# Tracing nanobody mutations at the surface of a fucosyltransferase

The target is an alpha-1,2-fucosyltransferase from *Phocaeicola vulgatus*, an enzyme that transfers fucose onto sugar chains. The site is built mostly from helices and loops, and combines an aromatic patch with a more polar, charged region.

Target sequence: MSEKNQSLLKDIQNSNSVGVHIRRGDYMTKQNLVIFGNICTQKYYHDAIRIITEKVNDAVFYVFSDDISWVQTHLDIPNAVYVNWNTGESSIYDMYLMSSCKYNIIANSTFSYWAARLNKKTNMVIYPSKWYNTFTPDIFPESWCGI

Starting nanobody: QVQLQESGGGLVAAGGSLRLSCAASGNTLFIEAMGWYRQAPGKERELVASILQFGLPNYADSVKGRFTISRDNAKNTVYLAMASLKPEDTAVYYCAAALGFGLGGLGTKEENYNYWGQGTQVTVSS

Backbone model:
Amino acid sequence: MSEKNQSLLKDIQNSNSVGVHIRRGDYMTKQNLVIFGNICTQKYYHDAIRIITEKVNDAVFYVFSDDISWVQTHLDIPNAVYVNWNTGESSIYDMYLMSSCKYNIIANSTFSYWAARLNKKTNMVIYPSKWYNTFTPDIFPESWCGI
Amino acid sequence: QVQLQESGGGLVAAGGSLRLSCAASGNTLFIEAMGWYRQAPGKERELVASILQFGLPNYADSVKGRFTISRDNAKNTVYLAMASLKPEDTAVYYCAAALGFGLGGLGTKEENYNYWGQGTQVTVSS
């Protein structure tokens, strides 16, 4: 694991860290929009962020996304740290970093679902109450907060 | 690394049923989709059915209403229940898995399936 990732891990462990996952790339294709689209909207993320900021002083939002540019222009994320250097096979380090946060805001994506599911120290996980546009599977622990 | 192990193929009379199983092992956390493809002699490999990690199925038109795909995530296993089998269902059936590495994922296109089983023969006699 690189020095950059090791340094970030220390920052995550020493803050009121919130892992936020935004998946847009392949979800924006015509085929995948039908299945996954219009679930993790701007409203979803703003509502999730509001919940965290109302409960947690000095939260630091660690933002994981395949479309950081869109996130920076469309979402108002306070105290944001953008994690954009783990690509390809190194994306496993993003999962590890997300699973080390004290809070998680996940997308309707198996990547962030498992990051949160493997997070043994999480204080709260916020997830979208819809998962696929045609149905929502029964996969969420009772302790997680669906919105 | 993901390894796929198929079972359940065989010889069956037309109108009969079979149940195929595909057990996945290794780094299974990142498997976004699993599915079954089939290839008859002299034909191109074609999608039969696929299922996303949390249960959303997709079927080829030729098998809708006759085949059912399901997934047991606790066992990392995908099943294909085949009913009302026809001689034209005769083929080698391959289990395949598509990874959702990184911050994005992949749909069900064949080119996105990274791991393949060895195949199991299904023969439907008339």

Every structure and binding change described here is a computational prediction rather than an experimental observation.

In the starting binder's CDR1, L29 and F30 rest on hydrophobic side chains, while E32 pairs with target R23. CDR2 sets L52, Q53, F54 and L56 against the aromatic patch around target W114 and Y132. In CDR3, the backbones of L103 and L106 hydrogen-bond to target H21 and D26, respectively. Each mutant is compared with the parent sequence, meaning the best design so far, and all mutations are in the binder.

## 1. F30→L/F54→E/G105→L

This mutant is expected to be a far weaker binder and is discarded. In the parent sequence, F30 lies against target I92 and M95, F54 nestles among target T110, Y113, W131, Y132, P137 and I139, and G105 skims target R23 and D26. The mutant cannot be placed reliably. Burying a charged glutamate in the hydrophobic pocket is a plausible cost, though all three mutations may contribute.

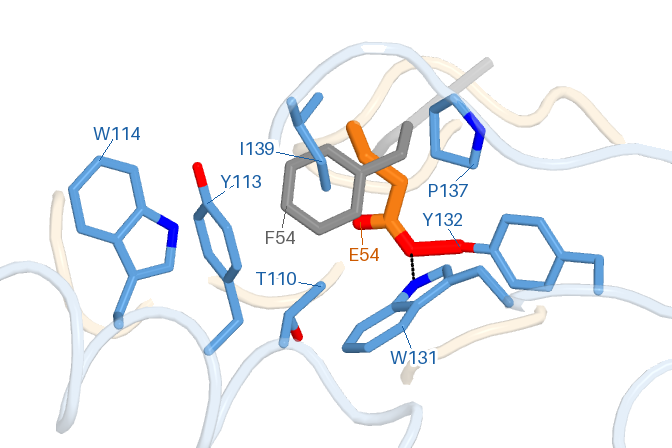
F54→E is shown with target Y113, W131 and Y132, with the old side chain gray, the new one orange and target residues blue. Here and below, any dashes link polar atoms that lie close in one sampled model; a bond that most other predictions lack is treated as absent in the text.

## 2. L29→N/E32→R

The pair is expected to reduce affinity sharply, so the parent sequence stays. Binder L29 originally leans on target W114, while E32 forms a salt bridge with target R23 and a hydrogen bond with T110. No dependable pose emerges for the mutant. Arginine may repel target R23, and asparagine is probably a poorer partner for the tryptophan ring.

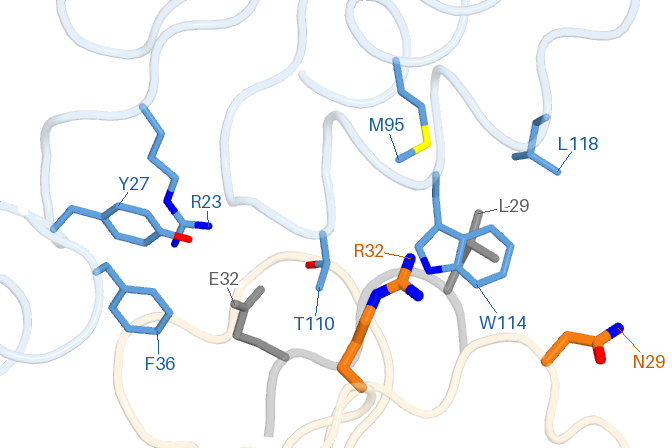
E32→R and L29→N appear with target R23, T110 and W114.

## 3. F30→H/L52→I/G104→R

A much weaker binder is expected, and nothing is kept. Histidine makes the ring facing target I92 and M95 more polar, isoleucine reshapes the contact with target F36 and Y132, and arginine adds bulk and charge near target R23, D26 and D66. With the mutant's placement uncertain, these possible costs cannot be separated.

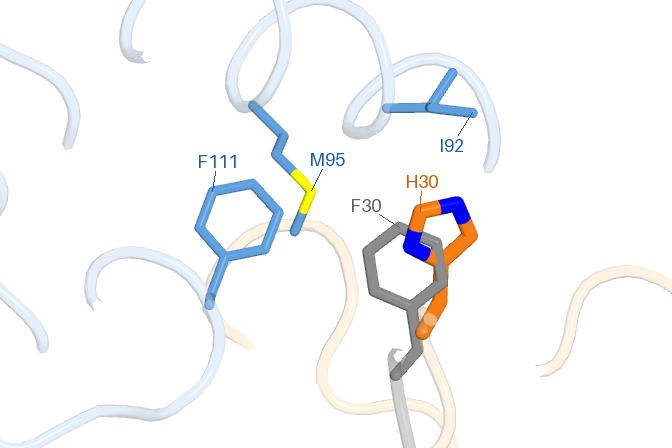
F30→H is drawn with target I92, M95 and F111.

## 4. L56→H/L106→F

This mutant is expected to be a stronger binder and becomes the parent sequence. H56 preserves leucine's contacts with target I35, Y132 and F135, and also reaches T134, forming a hydrogen bond. F106 keeps the backbone bond to target D26, while binder F54 gains contact with target W114. Histidine's flat, polar ring plausibly suits the edge of the aromatic patch, although its contribution is not isolated.

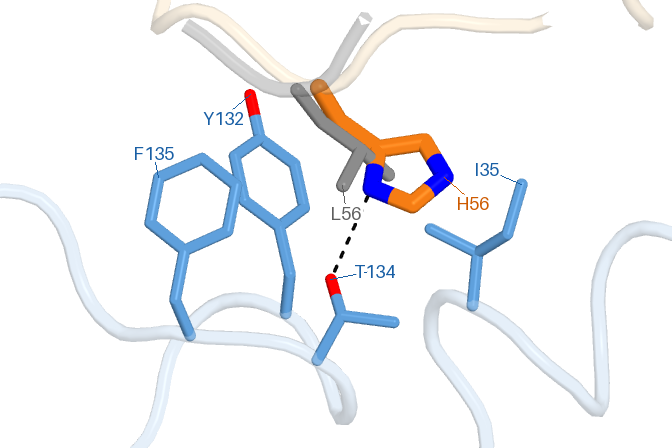
L56→H is shown with target I35, Y132, T134 and F135.

## 5. F54→I/G104→Q/G105→S

These mutations are expected to reduce affinity greatly and are dropped. The parent sequence fills the aromatic pocket with F54, holds G104 near the charged region, and bonds to target D26 through the G105 backbone. The mutant has no trustworthy pose. Isoleucine may fill the pocket less well than a broad ring, and replacing adjacent glycines may restrict CDR3.

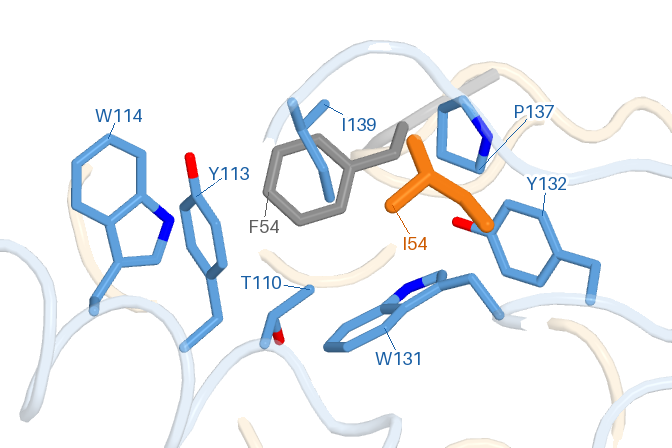
F54→I, laid onto the earlier design's pose, appears with target Y113, W131 and Y132.

## 6. H56→N/G104→R

The result is expected to be a far weaker binder, leaving the parent sequence unchanged. N56 retains the hydrogen bond to target T134 but loses packing against I35 and T134. R104 finds no lasting partner, and its neighbour L103 loses contact with target H21 and D94. Binder E32 gains a hydrogen bond to target T110, which seems too little to offset thinner packing and a disturbed CDR3.

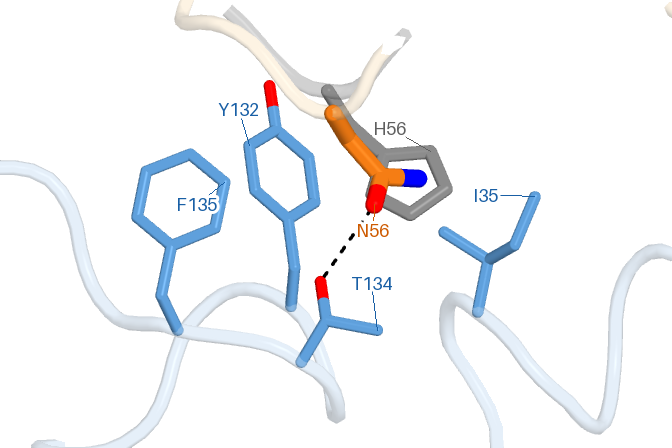
H56→N is drawn with target I35, Y132, T134 and F135.

## 7. F54→L/F106→H/G107→A

This combination is expected to reduce affinity severely and is set aside. Before mutation, F54 occupies its pocket, the F106 backbone bonds to target D26, and G107 grazes target D26 and N32. Afterwards the binder cannot be positioned with confidence. Leucine, like isoleucine, may lack the shape the pocket needs, but the CDR3 mutations could also matter.

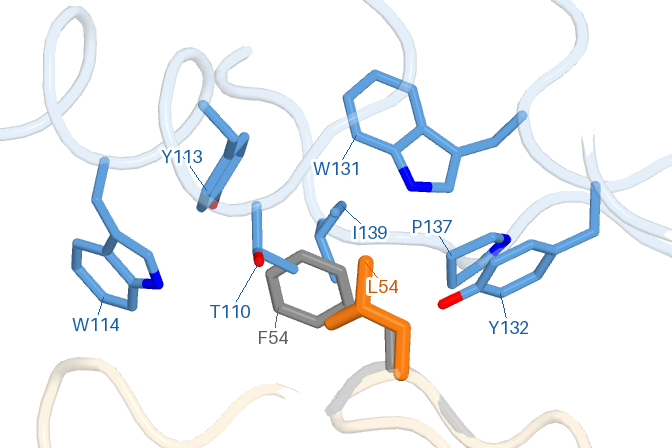
F54→L appears with target Y113, W131, Y132 and I139.

## 8. L29→I/G100→L/G102→R

Together these are expected to enhance affinity, and all three enter the parent sequence. I29 stays against target W114, and L100 turns a glancing contact with target F111 into firm packing. R102 trades glycine's backbone bond to target S91 for a salt bridge with D94 and contact with F111.

The pose shifts as well. Binder E32 gains a hydrogen bond to target T110 but loses its salt bridge to R23, binder F54 leaves target W114, and binder L103 loses its bond to target H21. The new packing and charge pairing may outweigh these losses.

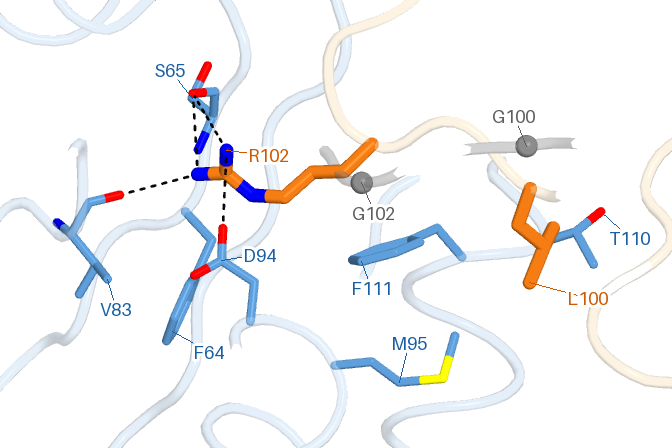
G102→R and G100→L are shown with target D94, M95 and F111.

## 9. H56→I/L103→N/G105→H

This mutant is expected to be a weaker binder and is not retained. I56 still meets target I35, Y132 and F135, but its side chain cannot hydrogen-bond to T134. N103 and H105, like their predecessors, offer little contact. CDR3 gains contacts with target R23 and N32, yet binder L52 loses target Y132 and binder F54 loses target W131. A loosened CDR2 is a reasonable explanation.

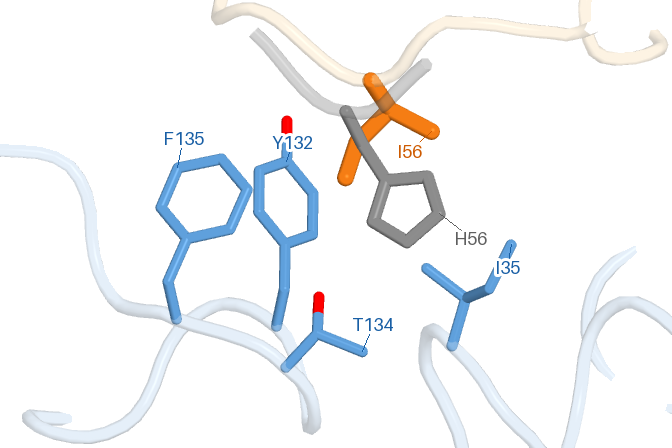
H56→I is drawn with target I35, Y132, T134 and F135.

## 10. L100→G/G105→P

The two mutations are expected to reduce affinity, so neither is kept. G100 gives up leucine's packing against target F111, while P105 only brushes target D26, as glycine does, and a few nearby residues. Binder E32 recovers its salt bridge with target R23. Lost packing combined with a stiffer backbone may be costly in this version of the loop, but neither mutation is tested alone.

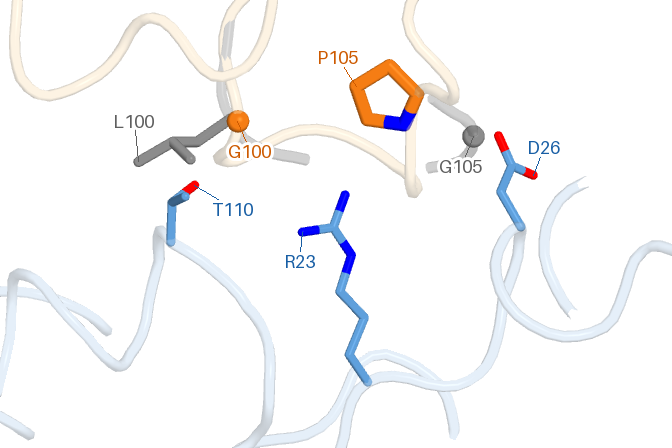
G105→P and L100→G appear with target R23, D26 and T110, with the old binder laid onto the new pose.

## 11. G105→P/K109→G

Affinity is expected to stay about the same, and the parent sequence stands. P105 loses glycine's faint contact with target D26, and position 109 has no steady partner before or after. Binder F30 slips off target I92. Proline at 105 therefore seems tolerable in this setting.

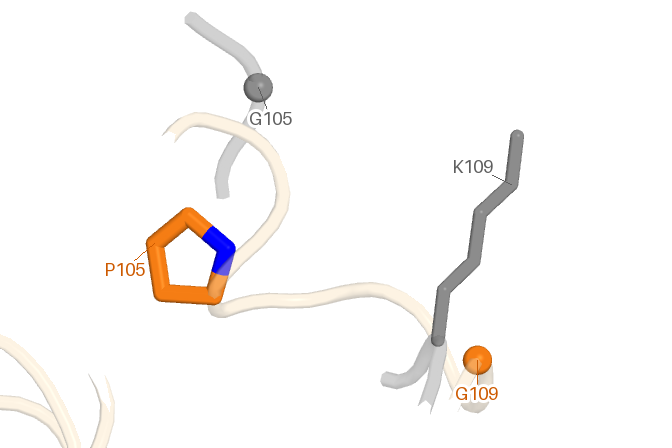
G105→P and K109→G are shown with the old binder laid onto the new pose and no target residue close enough to draw.

## 12. G105→P/T108→F

This mutant is expected to be a comparable binder and is not adopted. P105 lightly touches target D26 and N32. F108 just reaches target Q31 and I35, where threonine has no persistent contact, and binder F30 again loses target I92. The new contacts are probably too slight to shift the balance.

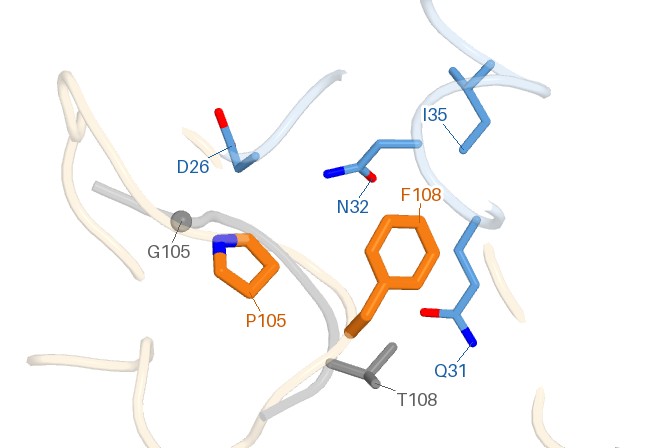
G105→P and T108→F are drawn with target D26, Q31, N32 and I35.

## 13. F54→Q/L103→I/G105→Y

A far weaker binder is expected, and the mutant is discarded. L103 and G105 make little contact in the parent sequence, whereas F54 is surrounded by pocket residues. No reliable complex is obtained. Polar glutamine is probably a poor substitute for the buried ring, though the other mutations could also distort CDR3.

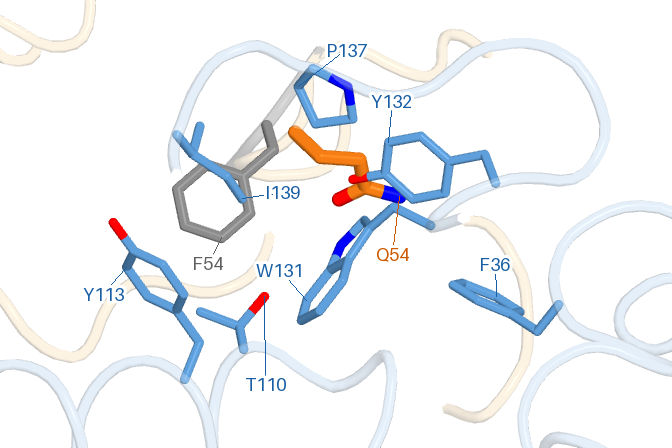
F54→Q, laid onto the earlier design's pose, appears with target F36, Y113, W131 and Y132.

## 14. I29→F/F101→Y/L103→W

These larger side chains are expected to leave affinity roughly unchanged and are not carried forward. F29 keeps target W114 and adds L118, while W103 finds packing against target S65 and D66 that leucine lacks. Y101 loses the backbone bond to target R23, which binder G104 takes up. Binder F54 regains target W114, but binder F30 loses target M95. Gains and losses appear to cancel.

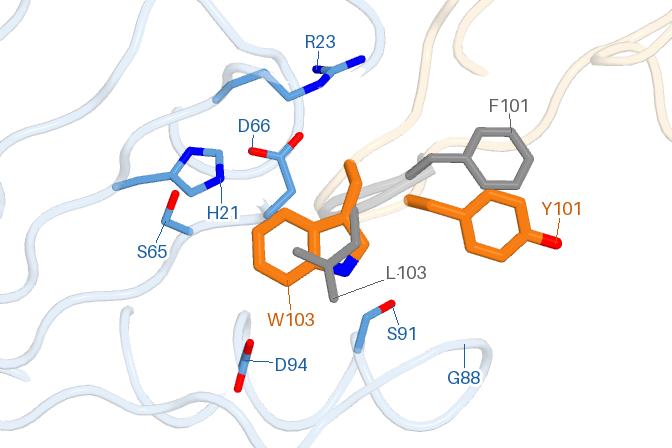
L103→W and F101→Y are shown with target R23, S65, D66 and S91.

## 15. G55→S/G104→P

This pair is expected to reduce affinity, so the parent sequence remains. S55, like glycine, only skims target Y132 and F135. P104 sits more firmly against target D26, while binder H56 loses packing against target T134. The contacts do not clearly explain the result, though losing two glycines may strain the loops.

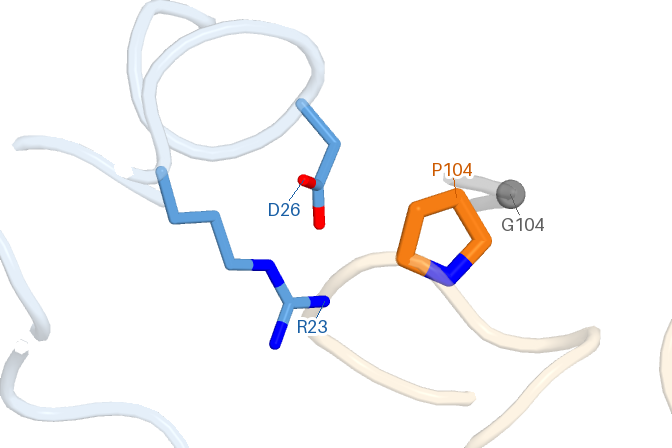
G104→P appears with target R23 and D26, with the old binder laid onto the new pose.

## 16. F30→Y/R102→K/G104→Y

The mutant is expected to bind about as well as the parent sequence, which stays. Y30 loses target I92 and only grazes M95. K102 gives up arginine's contacts with target D94 and F111 for a faint one with R23, and Y104 stays marginal at target D26. The contacts do not explain why these losses are tolerated, but the salt bridge appears dispensable.

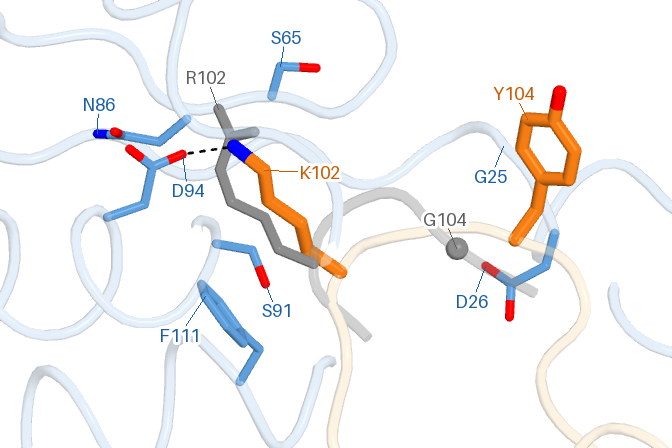
R102→K and G104→Y are drawn with target D26, D94 and F111.

## 17. L52→I/F54→H

These CDR2 mutations are expected to reduce affinity drastically and are dropped. In the parent sequence, L52 rests against target F36 and Y132, beside the pocket holding binder F54. The mutant's placement is unreliable. Histidine may be too small and polar for that pocket despite its ring, although L52→I, also present in mutant 3, could share the blame.

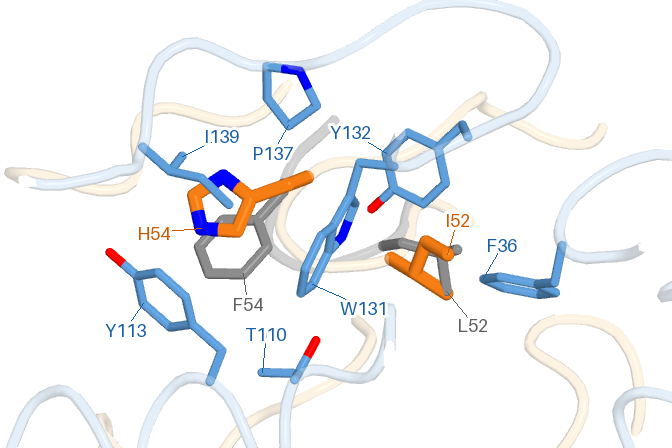
F54→H and L52→I, laid onto the earlier design's pose, appear with target F36, Y113, W131 and Y132.

## 18. L100→G/T108→F/K109→G

This mutant is expected to be a stronger binder and replaces the parent sequence. G100 loses target F111 and position 109 remains unengaged, but F108 settles against target Q31, N32 and I35. As the pose shifts, binder L103 regains its backbone bond to target H21 and packing against F64 and S65. Binder F30 loses target I92, and binder Q53 loses packing against target W114.

Each mutation appears earlier alongside G105→P without a predicted gain, so context seems to matter. The two glycines may free CDR3 to seat both F108 and L103.

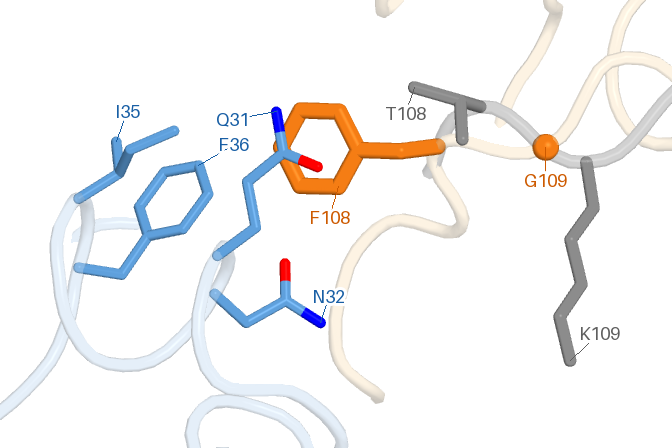
T108→F and K109→G are shown with target Q31, N32, I35 and F36.

## The final design

Mutant 18 is the best overall and is expected to be a far stronger binder than the starting nanobody, with a confidently predicted interface. It carries L29→I/L56→H/G102→R/L106→F/T108→F/K109→G, and position 100 is back to glycine.

Final sequence: QVQLQESGGGLVAAGGSLRLSCAASGNTIFIEAMGWYRQAPGKERELVASILQFGHPNYADSVKGRFTISRDNAKNTVYLAMASLKPEDTAVYYCAAALGFRLGGFGFGEENYNYWGQGTQVTVSS

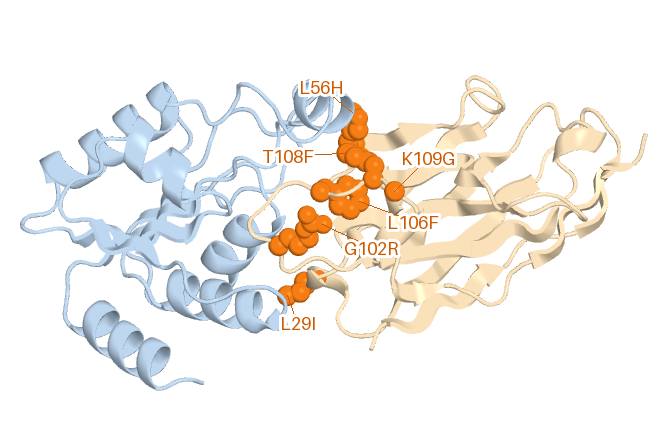
The final complex shows the target in pale blue and the binder in pale orange, with side chains that differ from the start as orange spheres.

## What this target wants from a binder

The predictions favor a CDR2 anchored by phenylalanine at 54, filling the pocket lined by target Y113, W114, W131 and Y132. Around it, they favor leucine at 52 against target F36 and Y132, and histidine at 56, which combines packing with a hydrogen bond to target T134. Binder Q53 hydrogen-bonds to target W114. In CDR1, they favor a hydrophobic residue at 29 against that same tryptophan, and glutamate at 32 bonding to target T110.

In CDR3, the favored arrangement mixes hydrophobic side chains with glycines. F101 covers target M95 and F111, L103 lies against target F64, S65, D66 and F111, and F108 rests on target Q31, N32 and I35. The backbones of L103 and F106 bond to target H21 and N32, respectively. Binder R102 is retained, but its salt bridge is not among the final contacts.

The predictions argue most consistently against replacing binder F54: every mutant with a charged, polar or aliphatic substitute is expected to be a far weaker binder, though each carries other mutations too. With the same caveat, they disfavor arginine at 32 or 104 near target R23, isoleucine at 52, and side chains at 56 that sacrifice either packing or the hydrogen bond.